# Fitting a nanobody to the helices and strand of a RelE toxin

How does one binder cover greasy helices, pair with a β-strand and accommodate the charges on either side? That is the problem posed by this site on a type II toxin-antitoxin RelE family toxin from Burkholderiales. All structures and binding effects here are predictions from modelled interfaces, not measurements.

Target: MTNQALKACKTLDAKQYRQVVSAILGLLTNPEPHDSQLMRGASRGERRLDVGEYRVIYAIAGETVEILVVGKRNGDEVYKIWERMS

Starting nanobody: EVQLVESGGGLVQPGGSLRLSCAASGRTSNILVMGWFRQAPGQEREFVALIILYRGETDYSDSAKGRFTISRDNAKNTVYLQMNSLKPEDTGVYFCAAIAGGDILSLYWGQGTQVTVSS

In silico complex, binder last:
């Protein structure tokens, strides 16, 4: 199975990539930052976090975090990708 | 499916240096990012440094800038944290972290290595 989040991260330019990666790593120390939100309809408590023009959908799994979707914030693209995964 | 093992911690005097190592094993071909966090007694873990493996780009916390350097070996399975000009405030357990792909993008921790800076 192809990892959508990994592929999306590799297509970012250097500045966007550092911002997204830094935010993702920050979730290890604070998995519920102030600007993250619970996804509507989440069965596993999935949350979203906006980083610049990108949105990250993730789930808290015990003491770790699973990054499910990374994509641009425009439209409902990230939401649709997440729905197909659930 | 990635295991991280830290080493190189120990006791050092203020102003001294240490080099930490983090060896990755398991499904290491999908590791995207490796980095270091630390935890002082009674504190939460805090970010220290990261390296983006396929790009070679690095980032540091404000407390690490100018004193610590993260690097990797040519095999891309081990990263190092060179710590110079150590201060008592640097005391803590240092954890290696990784972001790795697979079916999903997952975050991993090592077990930690103790660093103590004391006169």
């Amino acid at each position: 199975m192809t990892n959508q989040a990994l592929k999306a991260c590799k297509t970012l330019d250097a500045k966007q990539y550092r911002q997204v990666v830094s935010a993702i790593l920050g979730l290890l120390t604070n998995p519920e930052p102030h600007d993250s939100q619970l996804m509507r309809g989440a069965s596993r408590g999935e949350r979203r976090l906006d980083v610049g023009e990108y949105r990250v959908i993730y789930a808290i799994a015990g003491e770790t975090v699973e990054i499910l979707v990374v994509g641009k914030r425009n439209g409902d693209e990230v939401y649709k990708i997440w729905e197909r995964m659930s | 499916e990635v295991q991280l093992v830290e080493s190189g911690g120990g006791l050092v005097q203020p102003g001294g240096s240490l080099r930490l190592s983090c060896a990755a094993s398991g499904r290491t071909s999908n590791i995207l990012v490796m980095g270091w966090f630390r935890q002082a007694p009674g504190q939460e873990r805090e970010f220290v440094a990261l390296i983006i493996l396929y790009r070679g780009e690095t980032d540091y916390s404000d407390s690490a800038k100018g004193r610590f350097t993260i690097s990797r070996d040519n095999a891309k399975n081990t990263v190092y944290l060179q710590m110079n000009s150590l201060k008592p405030e640097d005391t803590g357990v240092y954890f290696c972290a990784a972001i790795a792909g697979g079916d999903i993008l997952s975050l991993y921790w090592g077990q930690g290595t103790q660093v103590t800076v004391s006169s």

Numbering runs sequentially along each chain, without an antibody scheme. The nanobody's CDR1 meets the toxin's Leu6 and Val21, CDR2 lies near Tyr17 and Arg18, and the framework covers Leu25, Leu28 and Thr29. CDR3 hydrogen-bonds to the toxin strand running from Thr64 to Ile67.

Each candidate is built on the best design so far and compared with it. Mutated residues always belong to the nanobody.

## L105Y

Leu105 in CDR3 touches the toxin's Ala5 and shares a backbone hydrogen bond with its Ile67. With tyrosine, predicted binding is weaker. No reliable pose emerges, so crowding by the ring is only a guess.

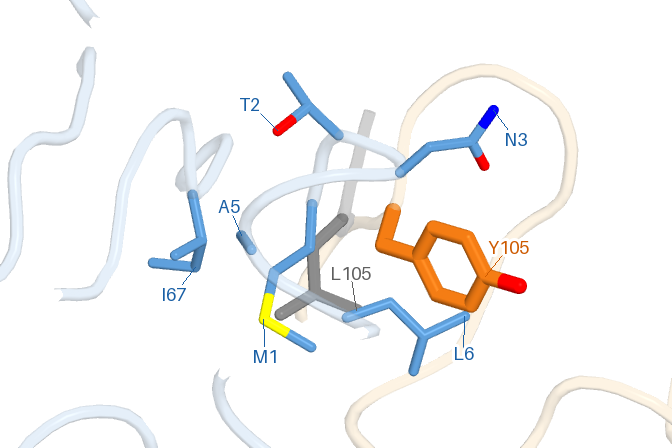
L105Y near Ala5, Leu6 and Ile67, with the old side chain gray, the new one orange and target residues blue. In every panel, a dashed line is a polar contact in that particular model; a bond that most other predictions lack is treated as absent in the text.

## S106K + L107A

Ser106 grazes the toxin's Val65 and Glu66, while Leu107 contacts its Ile24, Leu28, Val65 and Ile67. The modelled interface improves greatly, and both mutations are kept. Lys106 forms a salt bridge with Glu66, and Ala107 retains Leu28 and the backbone bonds to the strand. Charge pairing, relief of crowding or both could be responsible.

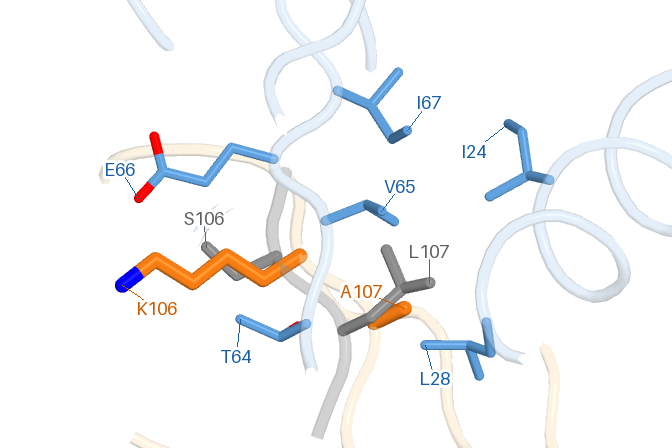
S106K + L107A with target Leu28, Thr64, Val65 and Glu66.

## I99T

Ile99 in CDR3 rests against the toxin's Val21, Ile24 and Leu25. The calculation disfavors threonine. Only the Leu25 contact survives, suggesting that a smaller, more polar side chain leaves this hydrophobic patch underfilled.

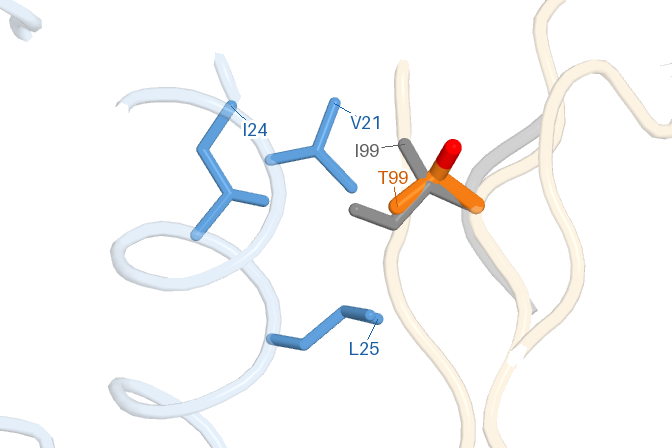
I99T with target Val21, Ile24 and Leu25.

## R55N + E57D

In CDR2, Arg55 hydrogen-bonds to the backbone of the toxin's Leu12 and touches its Ala14; Glu57 brushes Ala14 and Arg18. Predicted binding weakens. Asn55 finds no lasting partner and Asp57 only skims Ala14, so shortening both may sacrifice reach.

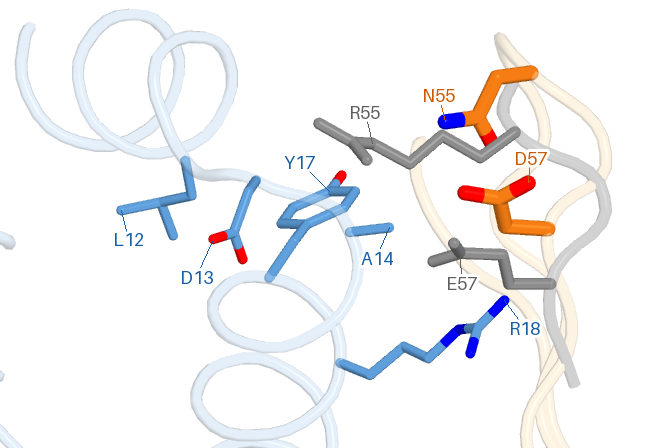
R55N + E57D with target Leu12, Ala14 and Arg18.

## R55K + L105F

Arg55 holds the toxin's Leu12 backbone, and Leu105 sits against its Ala5 and Ile67. The modelled interface deteriorates sharply. Lys55 loses the hydrogen bond, while Phe105 keeps Ile67 but gives up Ala5. Either loss could matter.

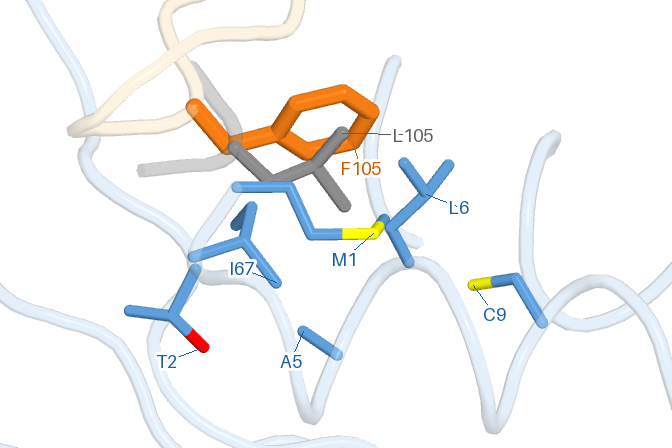
L105F with target Ala5 and Ile67.

## K106Y + A107Y

Lys106 pairs with the toxin's Glu66, and Ala107 lies by its Leu28 while bonding to the strand. Two tyrosines are strongly disfavored by the calculation. The complex has no dependable pose; perhaps the rings are too bulky to let the backbones meet.

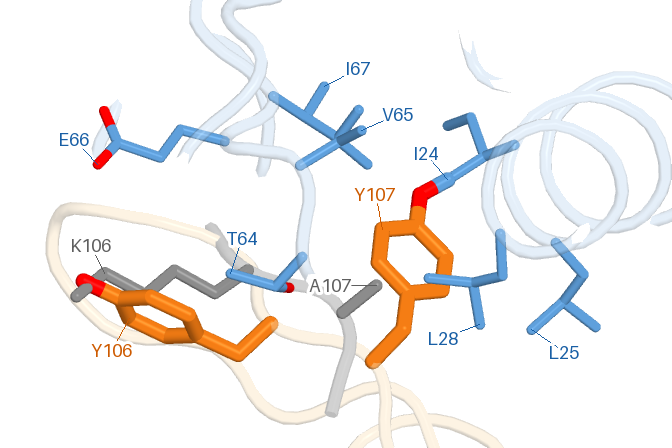
K106Y + A107Y with target Leu28, Val65 and Glu66.

## L53I + R55L

Leu53 has no persistent toxin contact, whereas Arg55 reaches the toxin's Leu12 and Ala14. Predicted binding is stronger, and the pair is carried forward.

Ile53 still makes no contact, but Leu55 nestles against Ala14, Tyr17 and Arg18, plausibly trading a hydrogen bond for nonpolar burial. CDR1 also gains: Asn30 meets the toxin's Leu6 and hydrogen-bonds to Lys10, and Leu32 reaches Cys9.

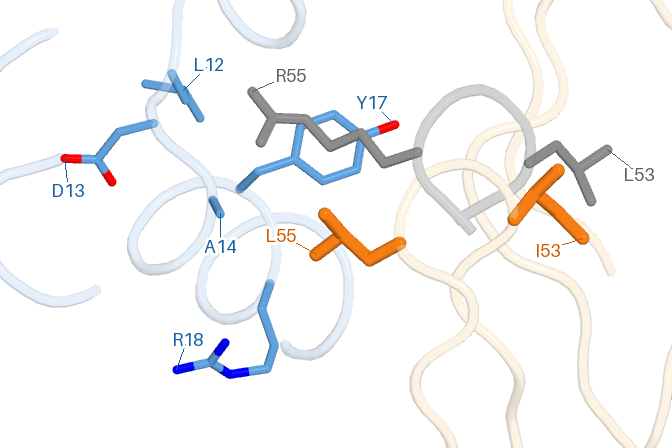
L53I + R55L with target Ala14, Tyr17 and Arg18.

## L105I

Leu105 now contacts the toxin's Ala5, Leu6 and Ile67. Its isomer makes predicted binding much weaker. Ile105 retains only Leu6, and both the backbone bond to Ile67 and the recent CDR1 gains vanish. Since the two residues are the same size, shape is the likely cause: isoleucine branches right beside the backbone.

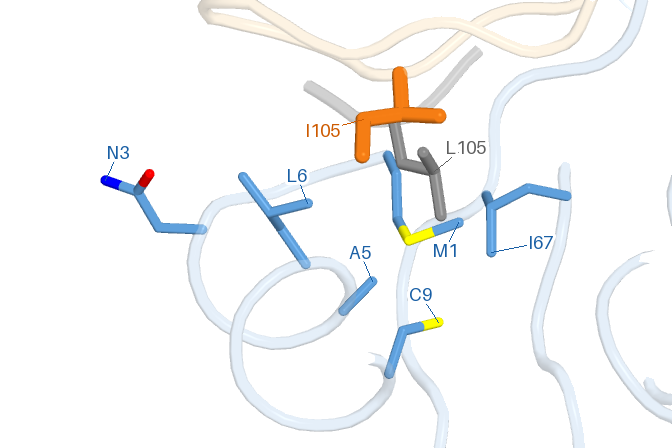
L105I with target Ala5, Leu6 and Ile67.

## L32V + G102S

Leu32 spans the toxin's Leu6, Cys9 and Val21, and the Gly102 backbone hydrogen-bonds to its Asn3. The modelled interface deteriorates markedly. Val32 merely grazes Tyr17, Ser102 loses the bond, and Asn30 lets go too. Valine may be too short, though serine could share the blame.

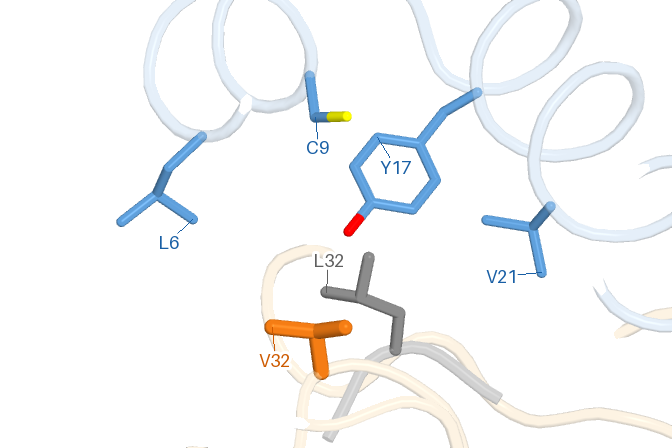
L32V with target Leu6, Cys9, Tyr17 and Val21.

## N30D + K106N

Asn30 touches the toxin's Leu6 and hydrogen-bonds to its Lys10; Lys106 lies along its Glu66. The calculation strongly disfavors this candidate. Aspartate might in principle pair with Lys10, but without a trustworthy pose the contacts explain nothing.

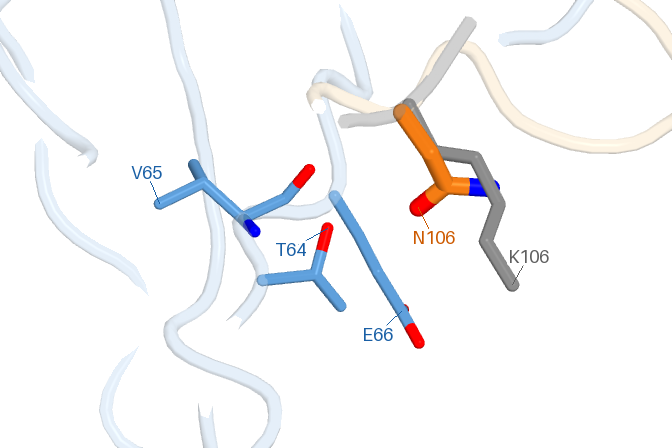
K106N with target Thr64, Val65 and Glu66.

## G101L + L105A

Gly101 skims the toxin's Asn3 and Leu6, close to where Leu105 meets its Ala5, Leu6 and Ile67. Predicted binding falls steeply. The model settles on no clear arrangement, possibly because bulk is added at a tight spot and removed from a useful one.

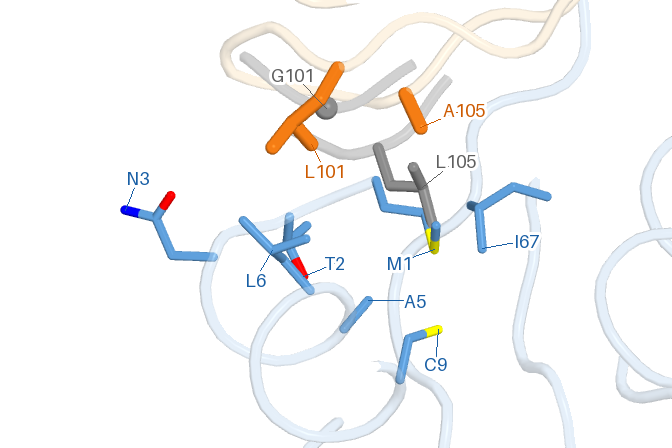
G101L + L105A with target Asn3, Ala5, Leu6 and Ile67.

## V33Y + G101N

Val33 in CDR1 sits against the toxin's Val21 and Leu25, while Gly101 lightly meets its Asn3 and Leu6. The result is a much poorer modelled interface. The pose is uncertain, although either enlargement could plausibly cause a clash.

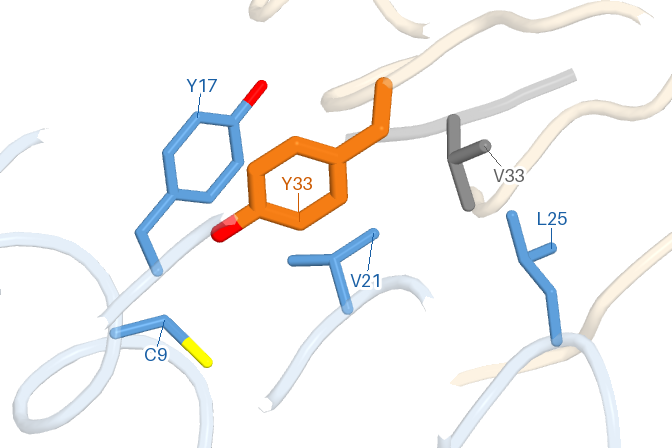
V33Y with target Val21 and Leu25.

## Y54K + L55N

Tyr54 leans on the toxin's Tyr17, and Leu55 covers its Ala14, Tyr17 and Arg18. The calculation favors this pair, which joins the best design so far.

Lys54 keeps Tyr17, while Asn55 only brushes Ala14. Elsewhere, the nanobody's Thr58 backbone bonds to Arg18 and its Ile104 reaches Leu68, though Ile52 loses Arg18 and Leu105 loses Leu6. The local contacts don't explain the gain; a small shift in the nanobody's seating might.

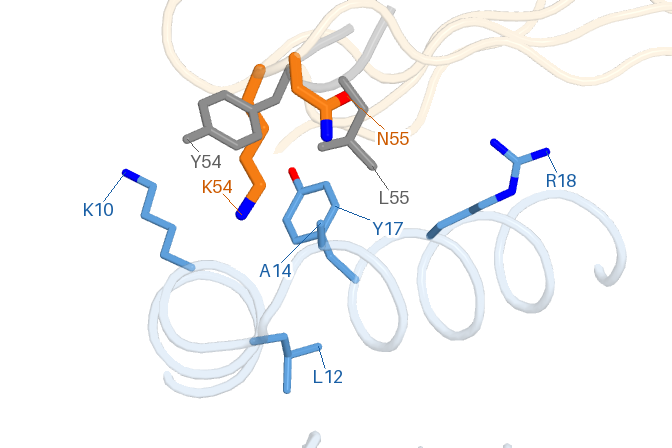
Y54K + L55N with target Ala14, Tyr17 and Arg18.

## K54M + G102Y

Lys54 contacts the toxin's Tyr17, and Gly102 bonds to its Asn3. Predicted binding is weaker. Met54 preserves its contact, but Tyr102 only grazes the toxin's N-terminus, losing the hydrogen bond, and Ile104 leaves Leu68. That points tentatively to position 102.

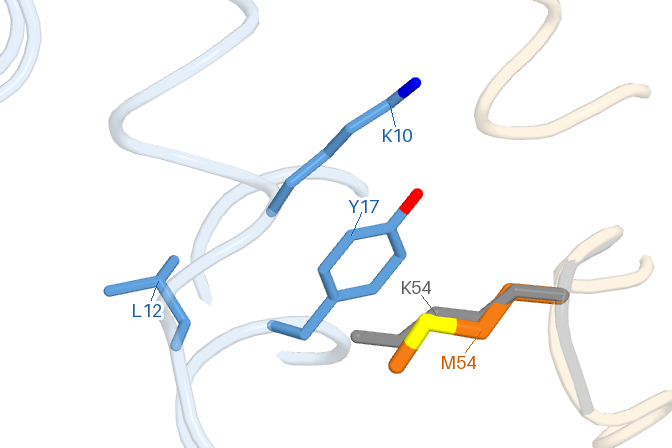
K54M with target Lys10, Leu12 and Tyr17.

## L32V + G102N

Leu32 now bridges the toxin's Leu6, Cys9, Tyr17 and Val21, while Gly102 holds its Asn3. The modelled interface worsens substantially. Val32 has no sustained contact, Asn102 loses the backbone bond, and neighboring Asn30 detaches. Again, CDR1 seems to loosen when leucine is shortened.

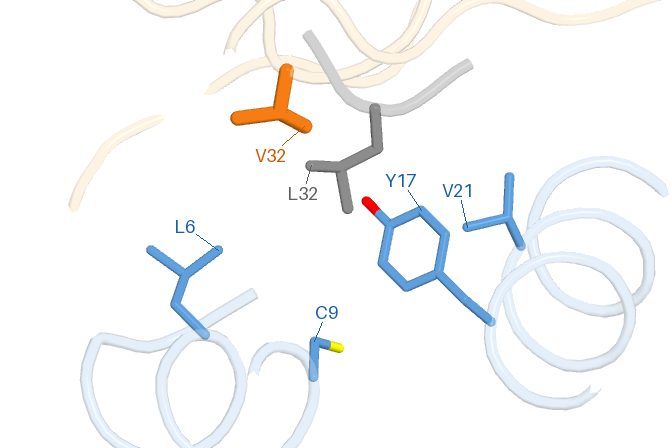
L32V with target Leu6, Cys9, Tyr17 and Val21.

## A97M + I99F

Ala97 sits just within reach of the toxin's Leu25 and Leu28, and Ile99 contacts its Ile24 and Leu25. This combination is heavily disfavored by the calculation. Phe99 adds Ile67, but Met97 gains nothing, and Leu32 and Val33 both lose the toxin's Val21. The combined bulk may lever CDR1 away.

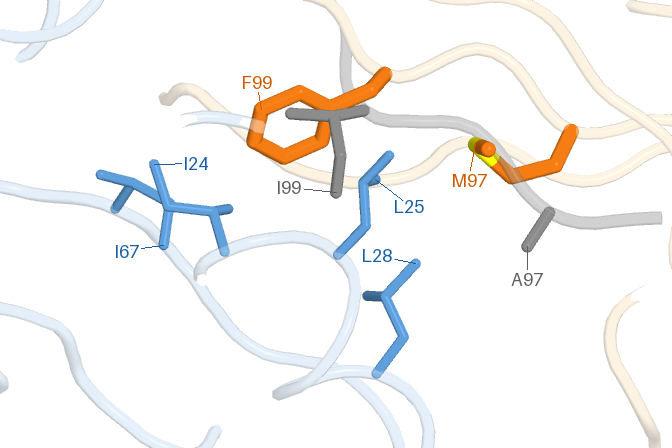
A97M + I99F with target Ile24, Leu25, Leu28 and Ile67.

## K54Y + D59Y

Lys54 touches the toxin's Tyr17, and Asp59 forms a salt bridge with its Arg18. Predicted binding is far weaker, with no convincing pose. Tyr54 was tolerated earlier, which casts suspicion on removing the acid at position 59.

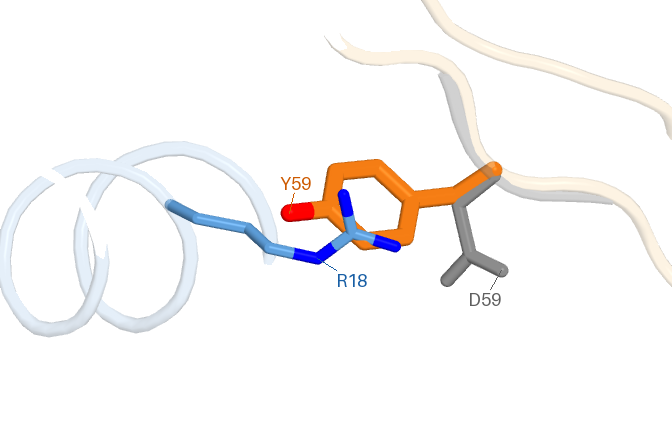
D59Y beside target Arg18, with the variant laid onto the earlier design's pose.

## L32I + G102S

Leu32 reaches the toxin's Leu6, Cys9, Tyr17 and Val21, and Gly102 bonds to its Asn3. The modelled interface suffers badly. Ser102 keeps the hydrogen bond this time, yet Ile32 retains only Leu6 and Asn30 disengages. Leucine's shape therefore appears to matter, although position 32 is never changed alone.

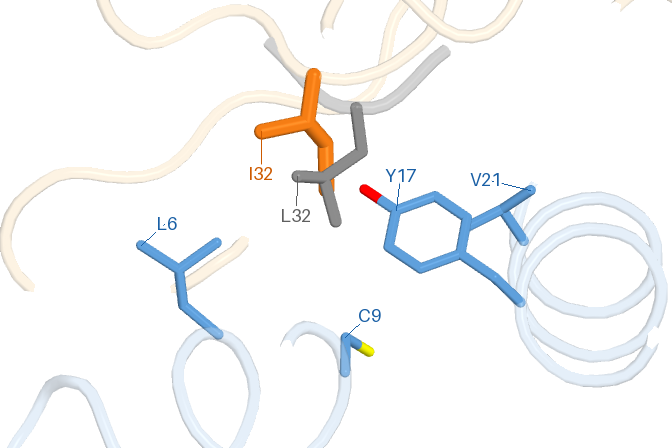
L32I with target Leu6, Cys9, Tyr17 and Val21.

## I99Y

Ile99 lies against the toxin's Ile24 and Leu25. Tyrosine strengthens predicted binding and is kept. Tyr99 holds both contacts, extends to Leu28 and Ile67, and hydrogen-bonds to the Ile24 backbone. The nanobody's Phe37 and Phe47 gain Leu28 and Leu25, respectively, while its Trp109 loses Thr29.

The ring probably fills space between helix and strand while its hydroxyl finds a polar partner. Phenylalanine lacks that hydroxyl, but it came with A97M, so the comparison is imperfect.

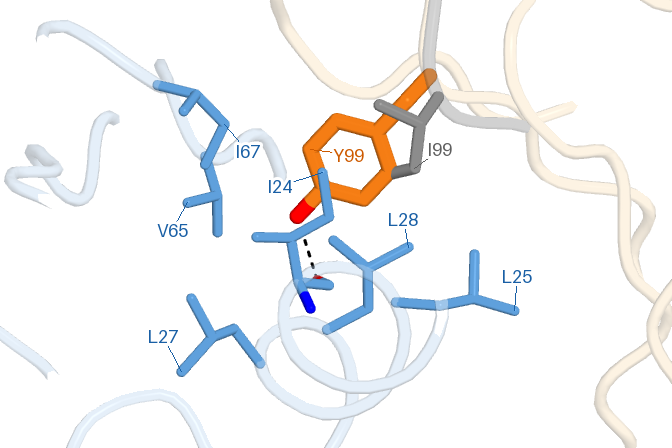
I99Y with target Ile24, Leu25, Leu28 and Ile67.

## The resulting design

The best design overall carries L53I + Y54K + R55N + I99Y + S106K + L107A. Its interface is modelled with confidence, and predicted binding is much stronger than at the start.

Final nanobody: EVQLVESGGGLVQPGGSLRLSCAASGRTSNILVMGWFRQAPGQEREFVALIIIKNGETDYSDSAKGRFTISRDNAKNTVYLQMNSLKPEDTGVYFCAAYAGGDILKAYWGQGTQVTVSS

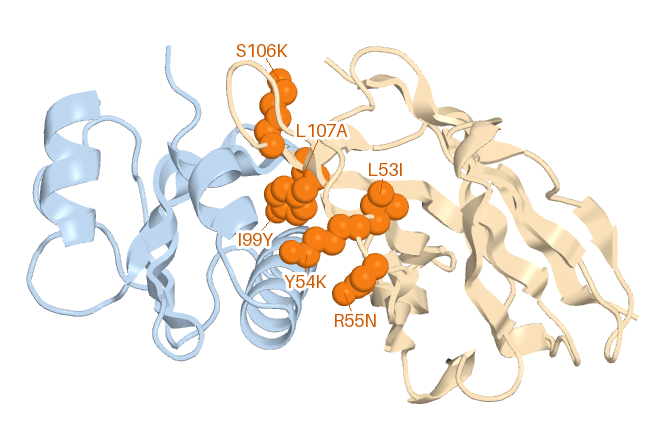
The final complex, with the target pale blue, the binder pale orange and side chains that differ from the start as orange spheres.

## What this target wants

The predictions favor hydrophobic cover over the toxin's Val21, Ile24, Leu25 and Leu28, supplied by the nanobody's Val33, Phe37, Phe47, Leu50 and Tyr99. Position 99 does best with a ring that can also hydrogen-bond. Leucine is preferred at 105, beside the toxin's Ala5 and Ile67, and probably at 32, between its Leu6 and Val21.

Along the toxin's strand, they favor backbone hydrogen bonds from nanobody positions 105 and 107, with Lys106 near Glu66 and a small Ala107. At the edges, the nanobody's Glu57 and Asp59 pair with Arg18, and its Asn30 bonds to Lys10. Positions 54 and 55 accept more varied chemistry.

The calculations argue against β-branched residues at 32 or 105, threonine at 99, aromatic rings at 105 to 107, and replacing Gly101, Gly102 or Asp59. Only L105Y, L105I and I99T isolate a penalty, so the other warnings are less certain.